# Pairing with an Edge of CcmA: A Binder Design Walkthrough

One isoleucine near the end of this target's folded region offers a binder two things at once: a greasy side chain to cover and a strand backbone to hydrogen bond with. Around it lie more greasy residues, several glycines and a small acidic patch. The target is the cell shape determination protein CcmA from Rhodospirillales, and the sequence shown may be only one domain of it. Proteins of this family help some bacteria keep their cell shape.

Target sequence: MARSPFAPAQTPATAPMGGVRPAPSRDGGERRTLVVGRGISVQGVVQDAERLVVEGTVEATMINAVELSIAHGGVFKGEVEVEEAEVAGTIDGTLTARHALIVRGTGRVLGTARCRRLQVEDGGQITGRIEMIADLPTSSVE

The binder is a minibinder of 66 residues.

Starting binder sequence: SENILEYEITDENFEEVMEEAERRAAGRAKKIIFILKPKNARARQRFIDEIERKFGGKYELTIGVQ

In silico complex, binder last:
């Protein structure tokens, strides 16, 4: 009997559903997140981050991540591989978004973009090489 | 000028432009610029999807949405 039998049963007290505010973002699977705020400049390699939020300037390599968000005014230079990318600022380099790349209206993507799905909103722009990631189910099965 | 093609795409000319771009690019182009003026989000996505399908991976592209 590994479960606490009684205290956890009062779950309504600690994480009310539909409550006044959402529970603080303490999900057990919380993504390891790096936020580079406006006015900050970072150069190097990002390891073990799952999510990167760029409001300042980043020149880096980040591989095996889940999410990239570049805010308006944010700049990323270098190489990044994620599942999903949202670009409202500028990225210059090689971007792989294995699931989806969304370029917002202020977004600029330069260099190489690899993605399965591409969405470009009004005002957004991509310049460079665009390569589609093939859908898995049809050809990689042995 | 020599190996750069540029097209403005609207809902009215989309099919004609895609056919012409495919024909001309096959000859000698290395870069294609598409300026998209879709009437709505559905048309925008359709233009992007078709451009990626026909020209993705083969050319340097600029896709700008207005």
């Amino acid at each position: 009997m590994a479960r606490s039998p009684f205290a956890p049963a009062q779950t309504p007290a600690t994480a009310p559903m539909g409550g006044v505010r959402p529970a603080p973002s303490r999900d057990g699977g919380e993504r390891r997140t790096l936020v580079v705020g406006r006015g900050i400049s970072v150069q190097g390699v990002v390891q073990d981050a799952e999510r990167l939020v760029v409001e300042g300037t980043v020149e880096a390599t980040m591989i095996n991540a889940v999410e990239l968000s570049i805010a308006h005014g944010g700049v990323f230079k270098g190489e990044v591989e994620v599942e999903e990318a949202e670009v409202a600022g500028t990225i210059d380099g090689t971007l792989t978004a294995r699931h989806a790349l969304i370029v917002r209206g202020t977004g600029r993507v330069l260099g190489t973009a690899r993605c399965r799905r591409l969405q470009v909103e009004d005002g957004g722009q991509i310049t460079g090489r665009i390569e589609m990631i093939a859908d898995l189910p049809t050809s990689s099965v042995e | 000028s020599e190996n750069i093609l540029e097209y403005e795409i609207t809902d009215e000319n989309f099919e004609e432009v895609m056919e012409e771009a495919e024909r001309r690019a096959a000859g000698r182009a290395k870069k294609i610029i598409f300026i998209l003026k879709p009437k709505n989000a559905r048309a925008r996505q359709r233009f992007i999807d078709e451009i990626e399908r026909k020209f993705g991976g083969k050319y340097e592209l600029t896709i700008g949405v207005q």

That isoleucine is the target's Ile130. In the starting model, the binder's third strand runs along the target, trading backbone hydrogen bonds with Gly123, Gly124, Ile126 and Gly128, while Gly57 in the preceding loop does the same with Ile130. The binder's second helix covers the target's Leu118, Val120 and Met132, and its Arg44 reaches the acidic pair Glu121 and Asp122.

Nothing here was measured in a lab: the structures are computed, and each effect was called from a prediction model's own rating of the interface. Each trial is compared with the working design, meaning the best design so far, which at first is the starting binder.

## The pairing strand

Trial 1 was I63L, in the middle of the binder's third strand. Ile63 shared backbone hydrogen bonds with the target's Ile126 and rested its side chain against Ile130. Leucine is the same size and just as greasy, but branches at a different point.

Here is the call for I63L: predicted binding is down, so the working design kept Ile63. Leu63 held the same modelled contacts, with the Ile126 backbone and the Ile130 side chain, so the contacts do not explain the drop.

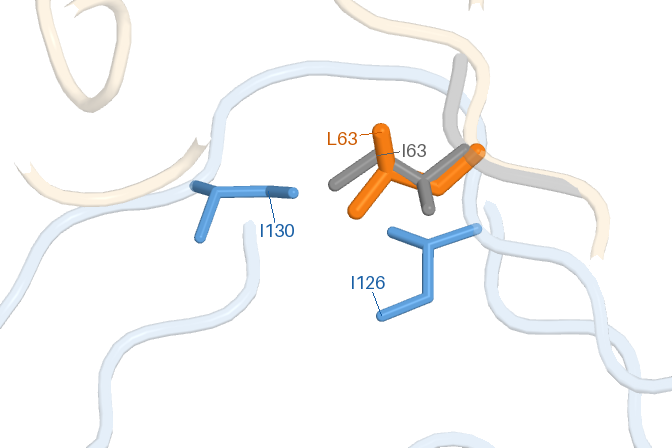
Close-up of I63L, with the old side chain in gray, the new one in orange and the target's Ile126 and Ile130 in blue. Only one of the repeated predictions is pictured each time, with dashes for its possible hydrogen bonds; the discussion ignores those that don't recur across predictions.

Trial 2 was G64Q, one residue along the same strand. Gly64 has no side chain and only grazed the target's Gly124 and Gln125. Glutamine adds a long, uncharged, polar one.

G64Q likely favors complex formation, by a plain margin, and it was carried forward. The modelled contacts hardly changed, with Gln64 still only skimming Gly124 and Gln125. Perhaps a polar side chain simply suits a place next to the target's own glutamine, but the contacts give that idea little support.

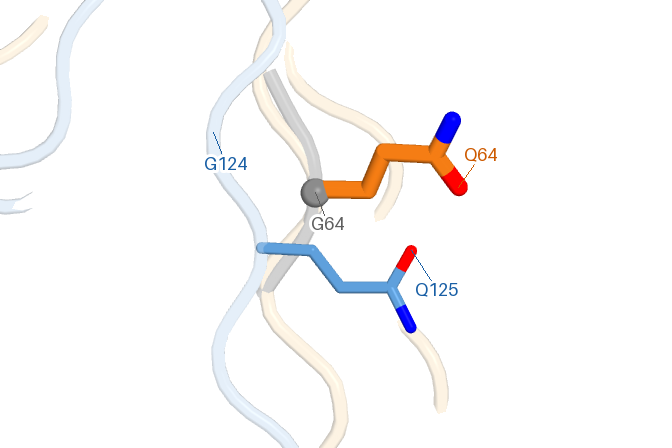
Close-up of G64Q beside the target's Gly124 and Gln125.

## The loop, and a site away from the target

Trial 3 was G56A, in the loop between the binder's second helix and third strand. Gly56 came only lightly against the target's Ile130. Alanine adds a single methyl group.

With G56A, predicted binding improves, and by a large step. The edit joined the working design. Ala56 now sat firmly against Ile130, and a likely reason is that the small greasy methyl covers some of that greasy side chain.

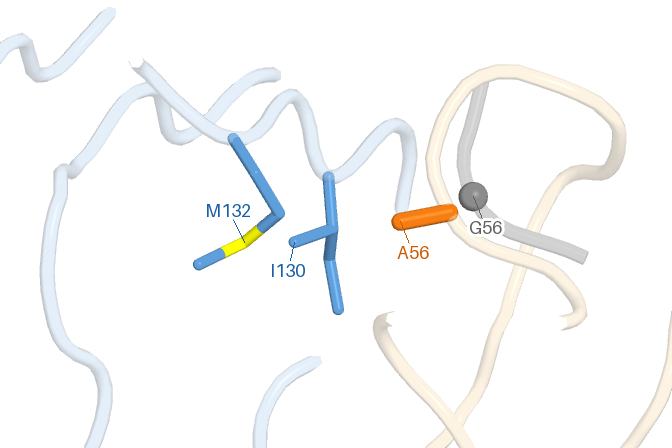
Close-up of G56A near the target's Ile130 and Met132.

Trial 4 was A29E, in a different loop of the binder. Ala29 had no lasting contact with the target. Glutamate brings a longer side chain and a negative charge.

The binder with A29E roughly matches the working design in the prediction, and the edit was not kept. Glu29 made no lasting contact either, which fits a position too far from the target to matter much.

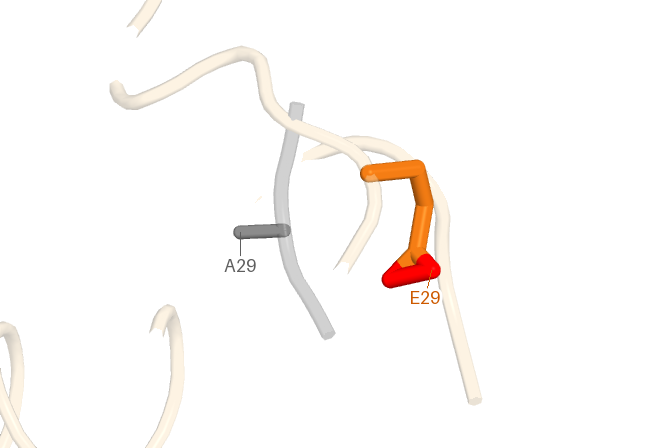
Close-up of A29E, where no target residue is close enough to be drawn.

## Back along the strand and into its approach

Trial 5 was Q64R, at the strand position that had gained a glutamine. Gln64 was still skimming the target's Gly124 and Gln125. Arginine is longer and positively charged.

For Q64R, the predicted affinity is at parity, and Gln64 stayed. Arg64 did settle against Gln125 in the model, yet that extra contact brought no clear gain. Gln125 is uncharged, so it offers arginine's charge no partner.

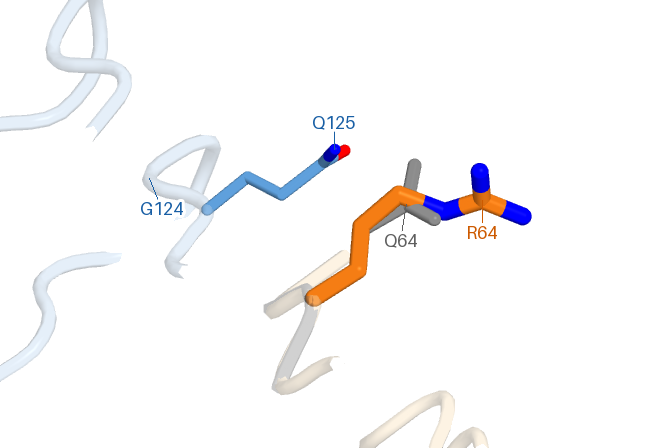
Close-up of Q64R with the target's Gly124 and Gln125.

Trial 6 was G57I, in the loop just before the strand. Gly57 used its backbone twice, hydrogen bonding to the target's Arg129 and pairing backbone to backbone with Ile130. Isoleucine puts a bulky, branched side chain where there was none.

Here is the call for G57I: predicted binding is down, and Gly57 was retained. Ile57 kept the hydrogen bond to Arg129 but lost the backbone pairing with Ile130. The added bulk probably does not fit where the binder's backbone has to come this close.

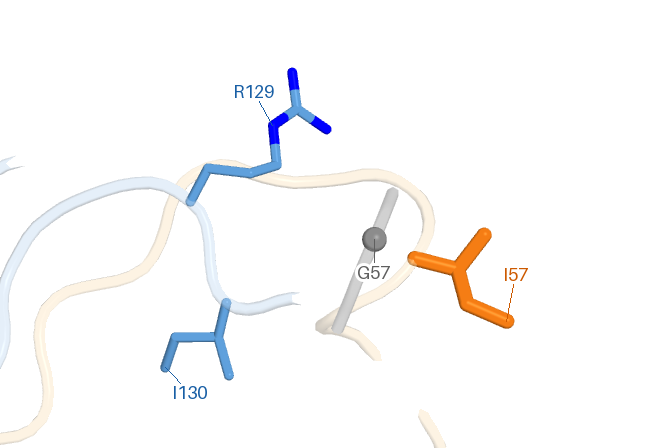
Close-up of G57I beside the target's Arg129 and Ile130.

## The face of the second helix

Trial 7 was Q45F, on the binder's second helix. The side chain of Gln45 hydrogen bonded to the backbone of the target's Leu118. Phenylalanine is large, aromatic and greasy, and its side chain cannot hydrogen bond in that way.

Q45F likely disfavors complex formation, and strongly, so Gln45 stayed in place. Phe45 lay against the target's Gln119 instead, the bond to Leu118 was gone, and the binder's Ile63 also lost its side-chain contact with Ile126. The likeliest reason is the missing hydrogen bond, with the ring's bulk perhaps adding to the harm.

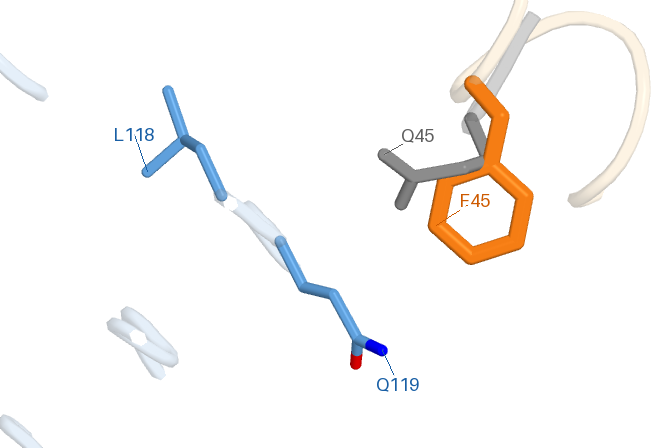
Close-up of Q45F with the target's Leu118 and Gln119.

Trial 8 was E52M, farther along the same helix. Glu52 lay against the target's Leu118 and Met132, an acidic side chain between two greasy ones. Methionine is similar in length but uncharged and greasy.

With E52M, predicted binding improves by a plain margin, and Met52 entered the working design. It covered Leu118 and Met132 and reached Ile130 as well, while the binder's Ala56 eased back from Ile130. Swapping a charge for a greasy side chain in greasy surroundings is a reasonable explanation.

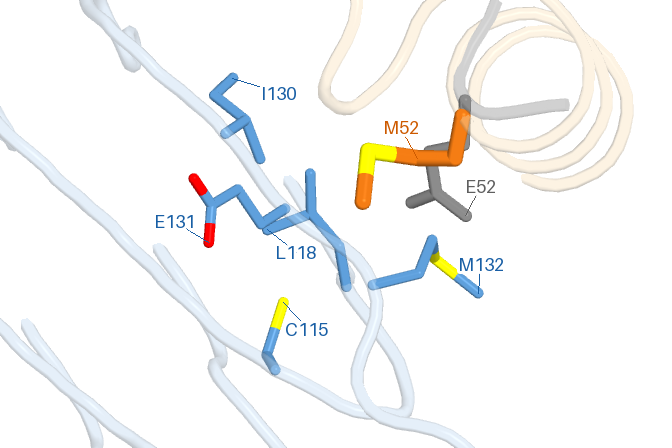
Close-up of E52M among the target's Cys115, Leu118, Ile130, Glu131 and Met132.

## Loop edge and first helix

Trial 9 was K58W, in the loop leading to the third strand. Lys58 only brushed the target's Arg129. Tryptophan trades a positive charge for a broad aromatic ring.

The binder with K58W matches the working design, as far as the prediction can tell, and Lys58 was kept. Trp58 also did no more than brush Arg129, so the larger side chain found no new surface to cover.

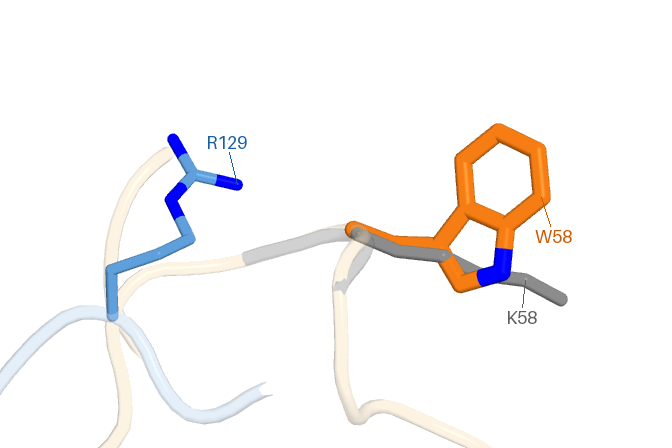
Close-up of K58W beside the target's Arg129.

Trial 10 was E15P, in the binder's first helix. Glu15 had no lasting contact with the target. Proline removes the charge and is usually a poor fit inside a helix.

For E15P, the predicted affinity is again at parity, and the edit was dropped. Pro15 touched nothing on the target, although the hydrogen bond from Gly57's backbone to Arg129 disappeared from the model. A level call on binding does not show that the binder would still fold well with this proline.

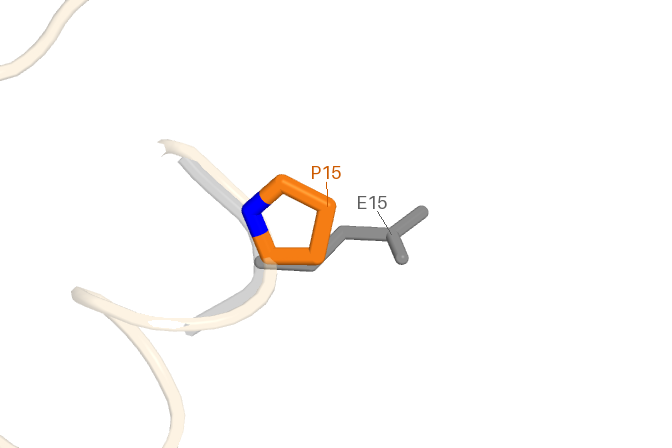
Close-up of E15P, where no target residue is close enough to be drawn.

## The helix above the acidic patch

Trial 11 was R44I, on the second helix just before Gln45. Arg44 was busy: its side chain hydrogen bonded to the backbone of the target's Val120, lay along Glu121 and formed a salt bridge with Asp122. Isoleucine is greasy and can do none of the polar work.

Here is the call for R44I: predicted binding is down, and Arg44 remained. Ile44 rested against Asp122, with the hydrogen bond and salt bridge both gone. The binder's Gln45 and Gln64 picked up contacts with Gln119 and Gln125, but these did not make up for it. A greasy side chain is a poor partner for an acidic one.

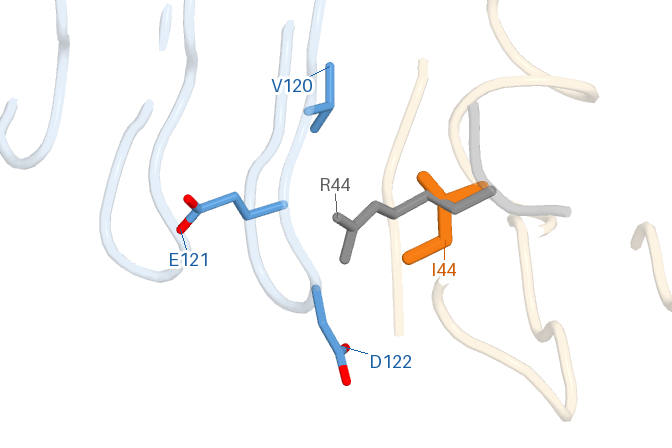
Close-up of R44I with the target's Val120, Glu121 and Asp122.

Trial 12 combined three edits, K30V/K31H/R44N. Lys30 and Lys31 sit on the binder's second strand, where Lys30 had no lasting contact and Lys31 grazed the target's Thr127. Arg44 had the same bonds as in the previous trial. Asparagine is shorter than arginine and uncharged, but still polar.

K30V/K31H/R44N likely favors complex formation, by a plain margin, and all three edits were carried forward together. Asn44 kept the side-chain hydrogen bond to Val120's backbone but gave up the contacts with Glu121 and Asp122. Val30 still touched nothing, His31 still grazed Thr127, and Gln64 now rested against Gln125. No single edit can be credited, since none of the three was tested alone.

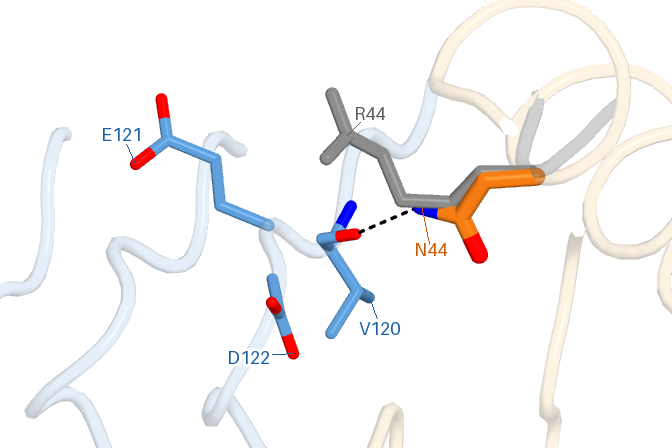
Close-up of R44N, from the triple edit, with the target's Val120, Glu121 and Asp122.

## Helix, loop and strand revisited

Trial 13 was Q64R, the same swap as in trial 5 but now in the updated working design. This time Gln64 was already resting against the target's Gln125.

With Q64R, predicted binding holds steady, and Gln64 stayed. Arg64 made the same contact with Gln125, so the added positive charge again seems to find nothing extra to do.

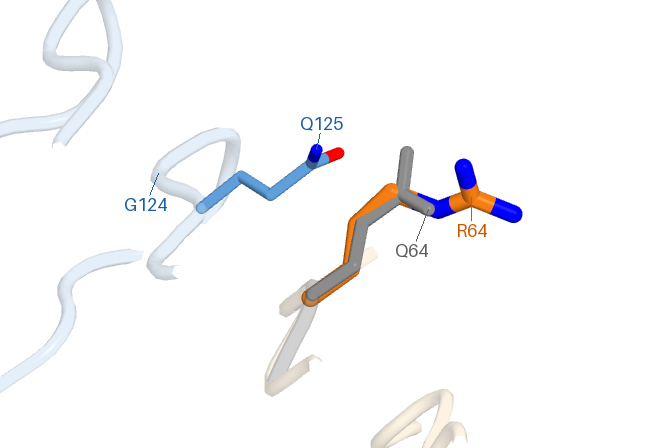
Close-up of Q64R, in the updated design, with the target's Gly124 and Gln125.

Trial 14 combined M52E/A56G/Q64G, returning three positions to their starting residues. Met52 was covering the target's Leu118, Ile130 and Met132, Ala56 was lightly touching Ile130 and Met132, and Gln64 lay against Gln125.

The binder with M52E/A56G/Q64G underperforms the working design in the prediction, by a plain margin, so all three positions stayed as they were. Glu52 kept only Met132, while Gly56 and Gly64 were left with glancing contacts. Ile63 gained contact with Ile130, without rescuing the result. Lost greasy cover at position 52 may contribute, but the trial cannot separate the three edits.

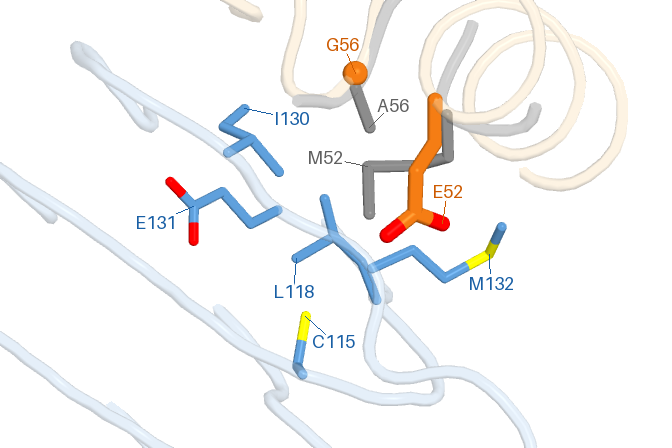
Close-up of M52E and A56G, from the triple edit, near the target's Cys115, Leu118, Ile130, Glu131 and Met132.

Trial 15 was Y59N, at the end of the loop. Tyr59 made only slight contact with the target's Gly128 and Arg129. Asparagine is smaller and lacks the aromatic ring.

For Y59N, the predicted affinity is at parity, and Tyr59 was kept. Asn59 still touched Gly128 lightly and no longer reached Arg129. So slight a contact was probably worth little.

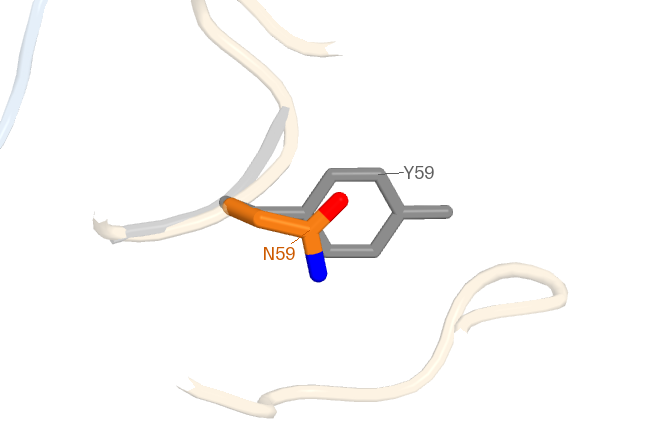
Close-up of Y59N, where no target residue is close enough to be drawn.

Trial 16 was A56G, this time on its own. Ala56 was touching Ile130 and Met132 only lightly, with Met52 now covering both.

Here is the call for A56G: predicted binding is flat, and Ala56 stayed. Gly56 kept a faint touch on Ile130, while the binder's Leu61 and Gln64 lost their side-chain contacts with Ile130 and Gln125. The same methyl group had seemed very valuable in trial 3, before Met52 was present. Met52 may now supply much of the greasy cover that the alanine once gave.

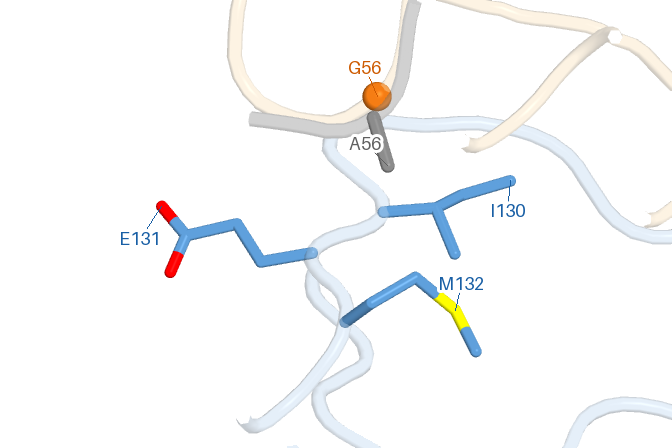
Close-up of A56G with the target's Ile130, Glu131 and Met132.

Trial 17 was I63V, back in the middle of the strand. Ile63 paired with the backbone of the target's Ile126 and also lay against its side chain. Valine is slightly smaller, with the same kind of branching next to the backbone.

I63V likely leaves complex formation unaffected, and Ile63 was kept. Val63 preserved the backbone pairing but not the side-chain contact. Isoleucine and valine share a branch that leucine lacks at that point, which may be why leucine fared worse here.

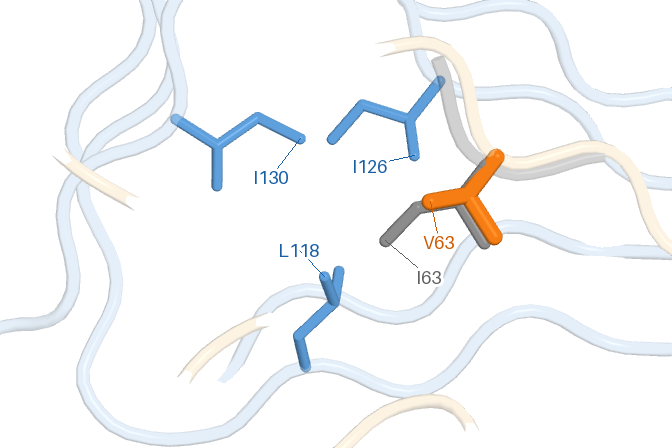
Close-up of I63V with the target's Leu118, Ile126 and Ile130.

Trial 18 was E60Q, at the start of the third strand. Glu60 lay against the target's Gly128. Glutamine is nearly the same size without the charge.

With E60Q, predicted binding holds steady, and Glu60 remained. Gln60 made the same contact, and glycine has no side chain to respond to the lost charge.

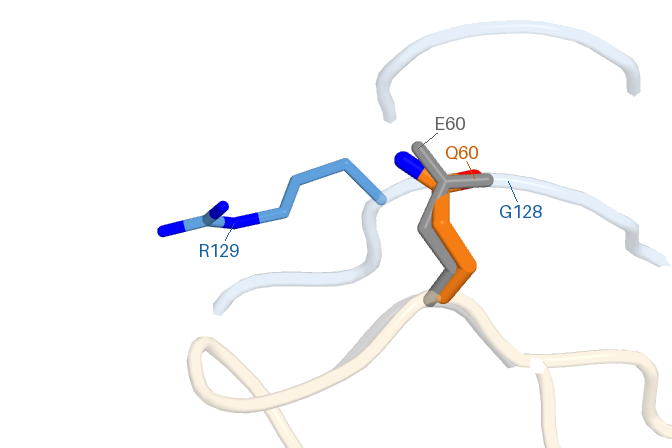
Close-up of E60Q beside the target's Gly128 and Arg129.

## The finished interface

The best design overall is the one that emerged from trial 12, carrying G64Q, G56A, E52M and K30V/K31H/R44N. It is predicted to bind far better than the starting binder, with a confidently modelled interface.

Final binder sequence: SENILEYEITDENFEEVMEEAERRAAGRAVHIIFILKPKNARANQRFIDEIMRKFAGKYELTIQVQ

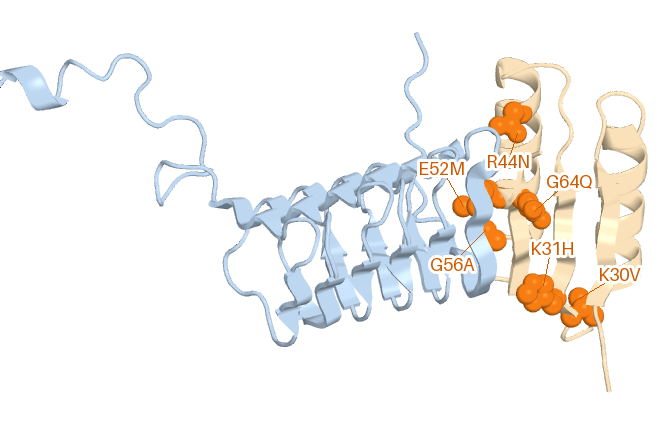
The whole final complex, with the target in pale blue, the binder in pale orange and the side chains that differ from the start as orange spheres.

## What this target wants from a binder

The predictions favor a strand that pairs closely with the target from Gly123 to Ile130, with a helix covering the greasy residues beside it. In the strand, position 63 accepted isoleucine or valine but not leucine. Position 57 is best left as glycine, since isoleucine cost a backbone pairing with Ile130.

On the helix, position 45 needs a polar side chain that can hydrogen bond to Leu118's backbone, and a large aromatic ring should be avoided there. Position 52 favors greasy methionine over glutamate, facing Leu118, Ile130 and Met132. Position 44 should stay polar: isoleucine was predicted to hurt, while asparagine kept the bond to Val120's backbone in a triple edit that helped. That suggests the salt bridge to Asp122 can be given up, though the other two edits may have contributed.

Two positions call for more caution. At 64, glutamine improved on glycine and arginine did no better, so a long polar side chain appears sufficient and extra charge unnecessary. At 56, alanine helped greatly at first but mattered little once methionine was at 52, a reminder that an edit's value depends on its neighbors. Swaps at the edge or away from the target, at 15, 29, 58 and 59, changed little, so the predictions favor spending effort on the helix face and the pairing strand.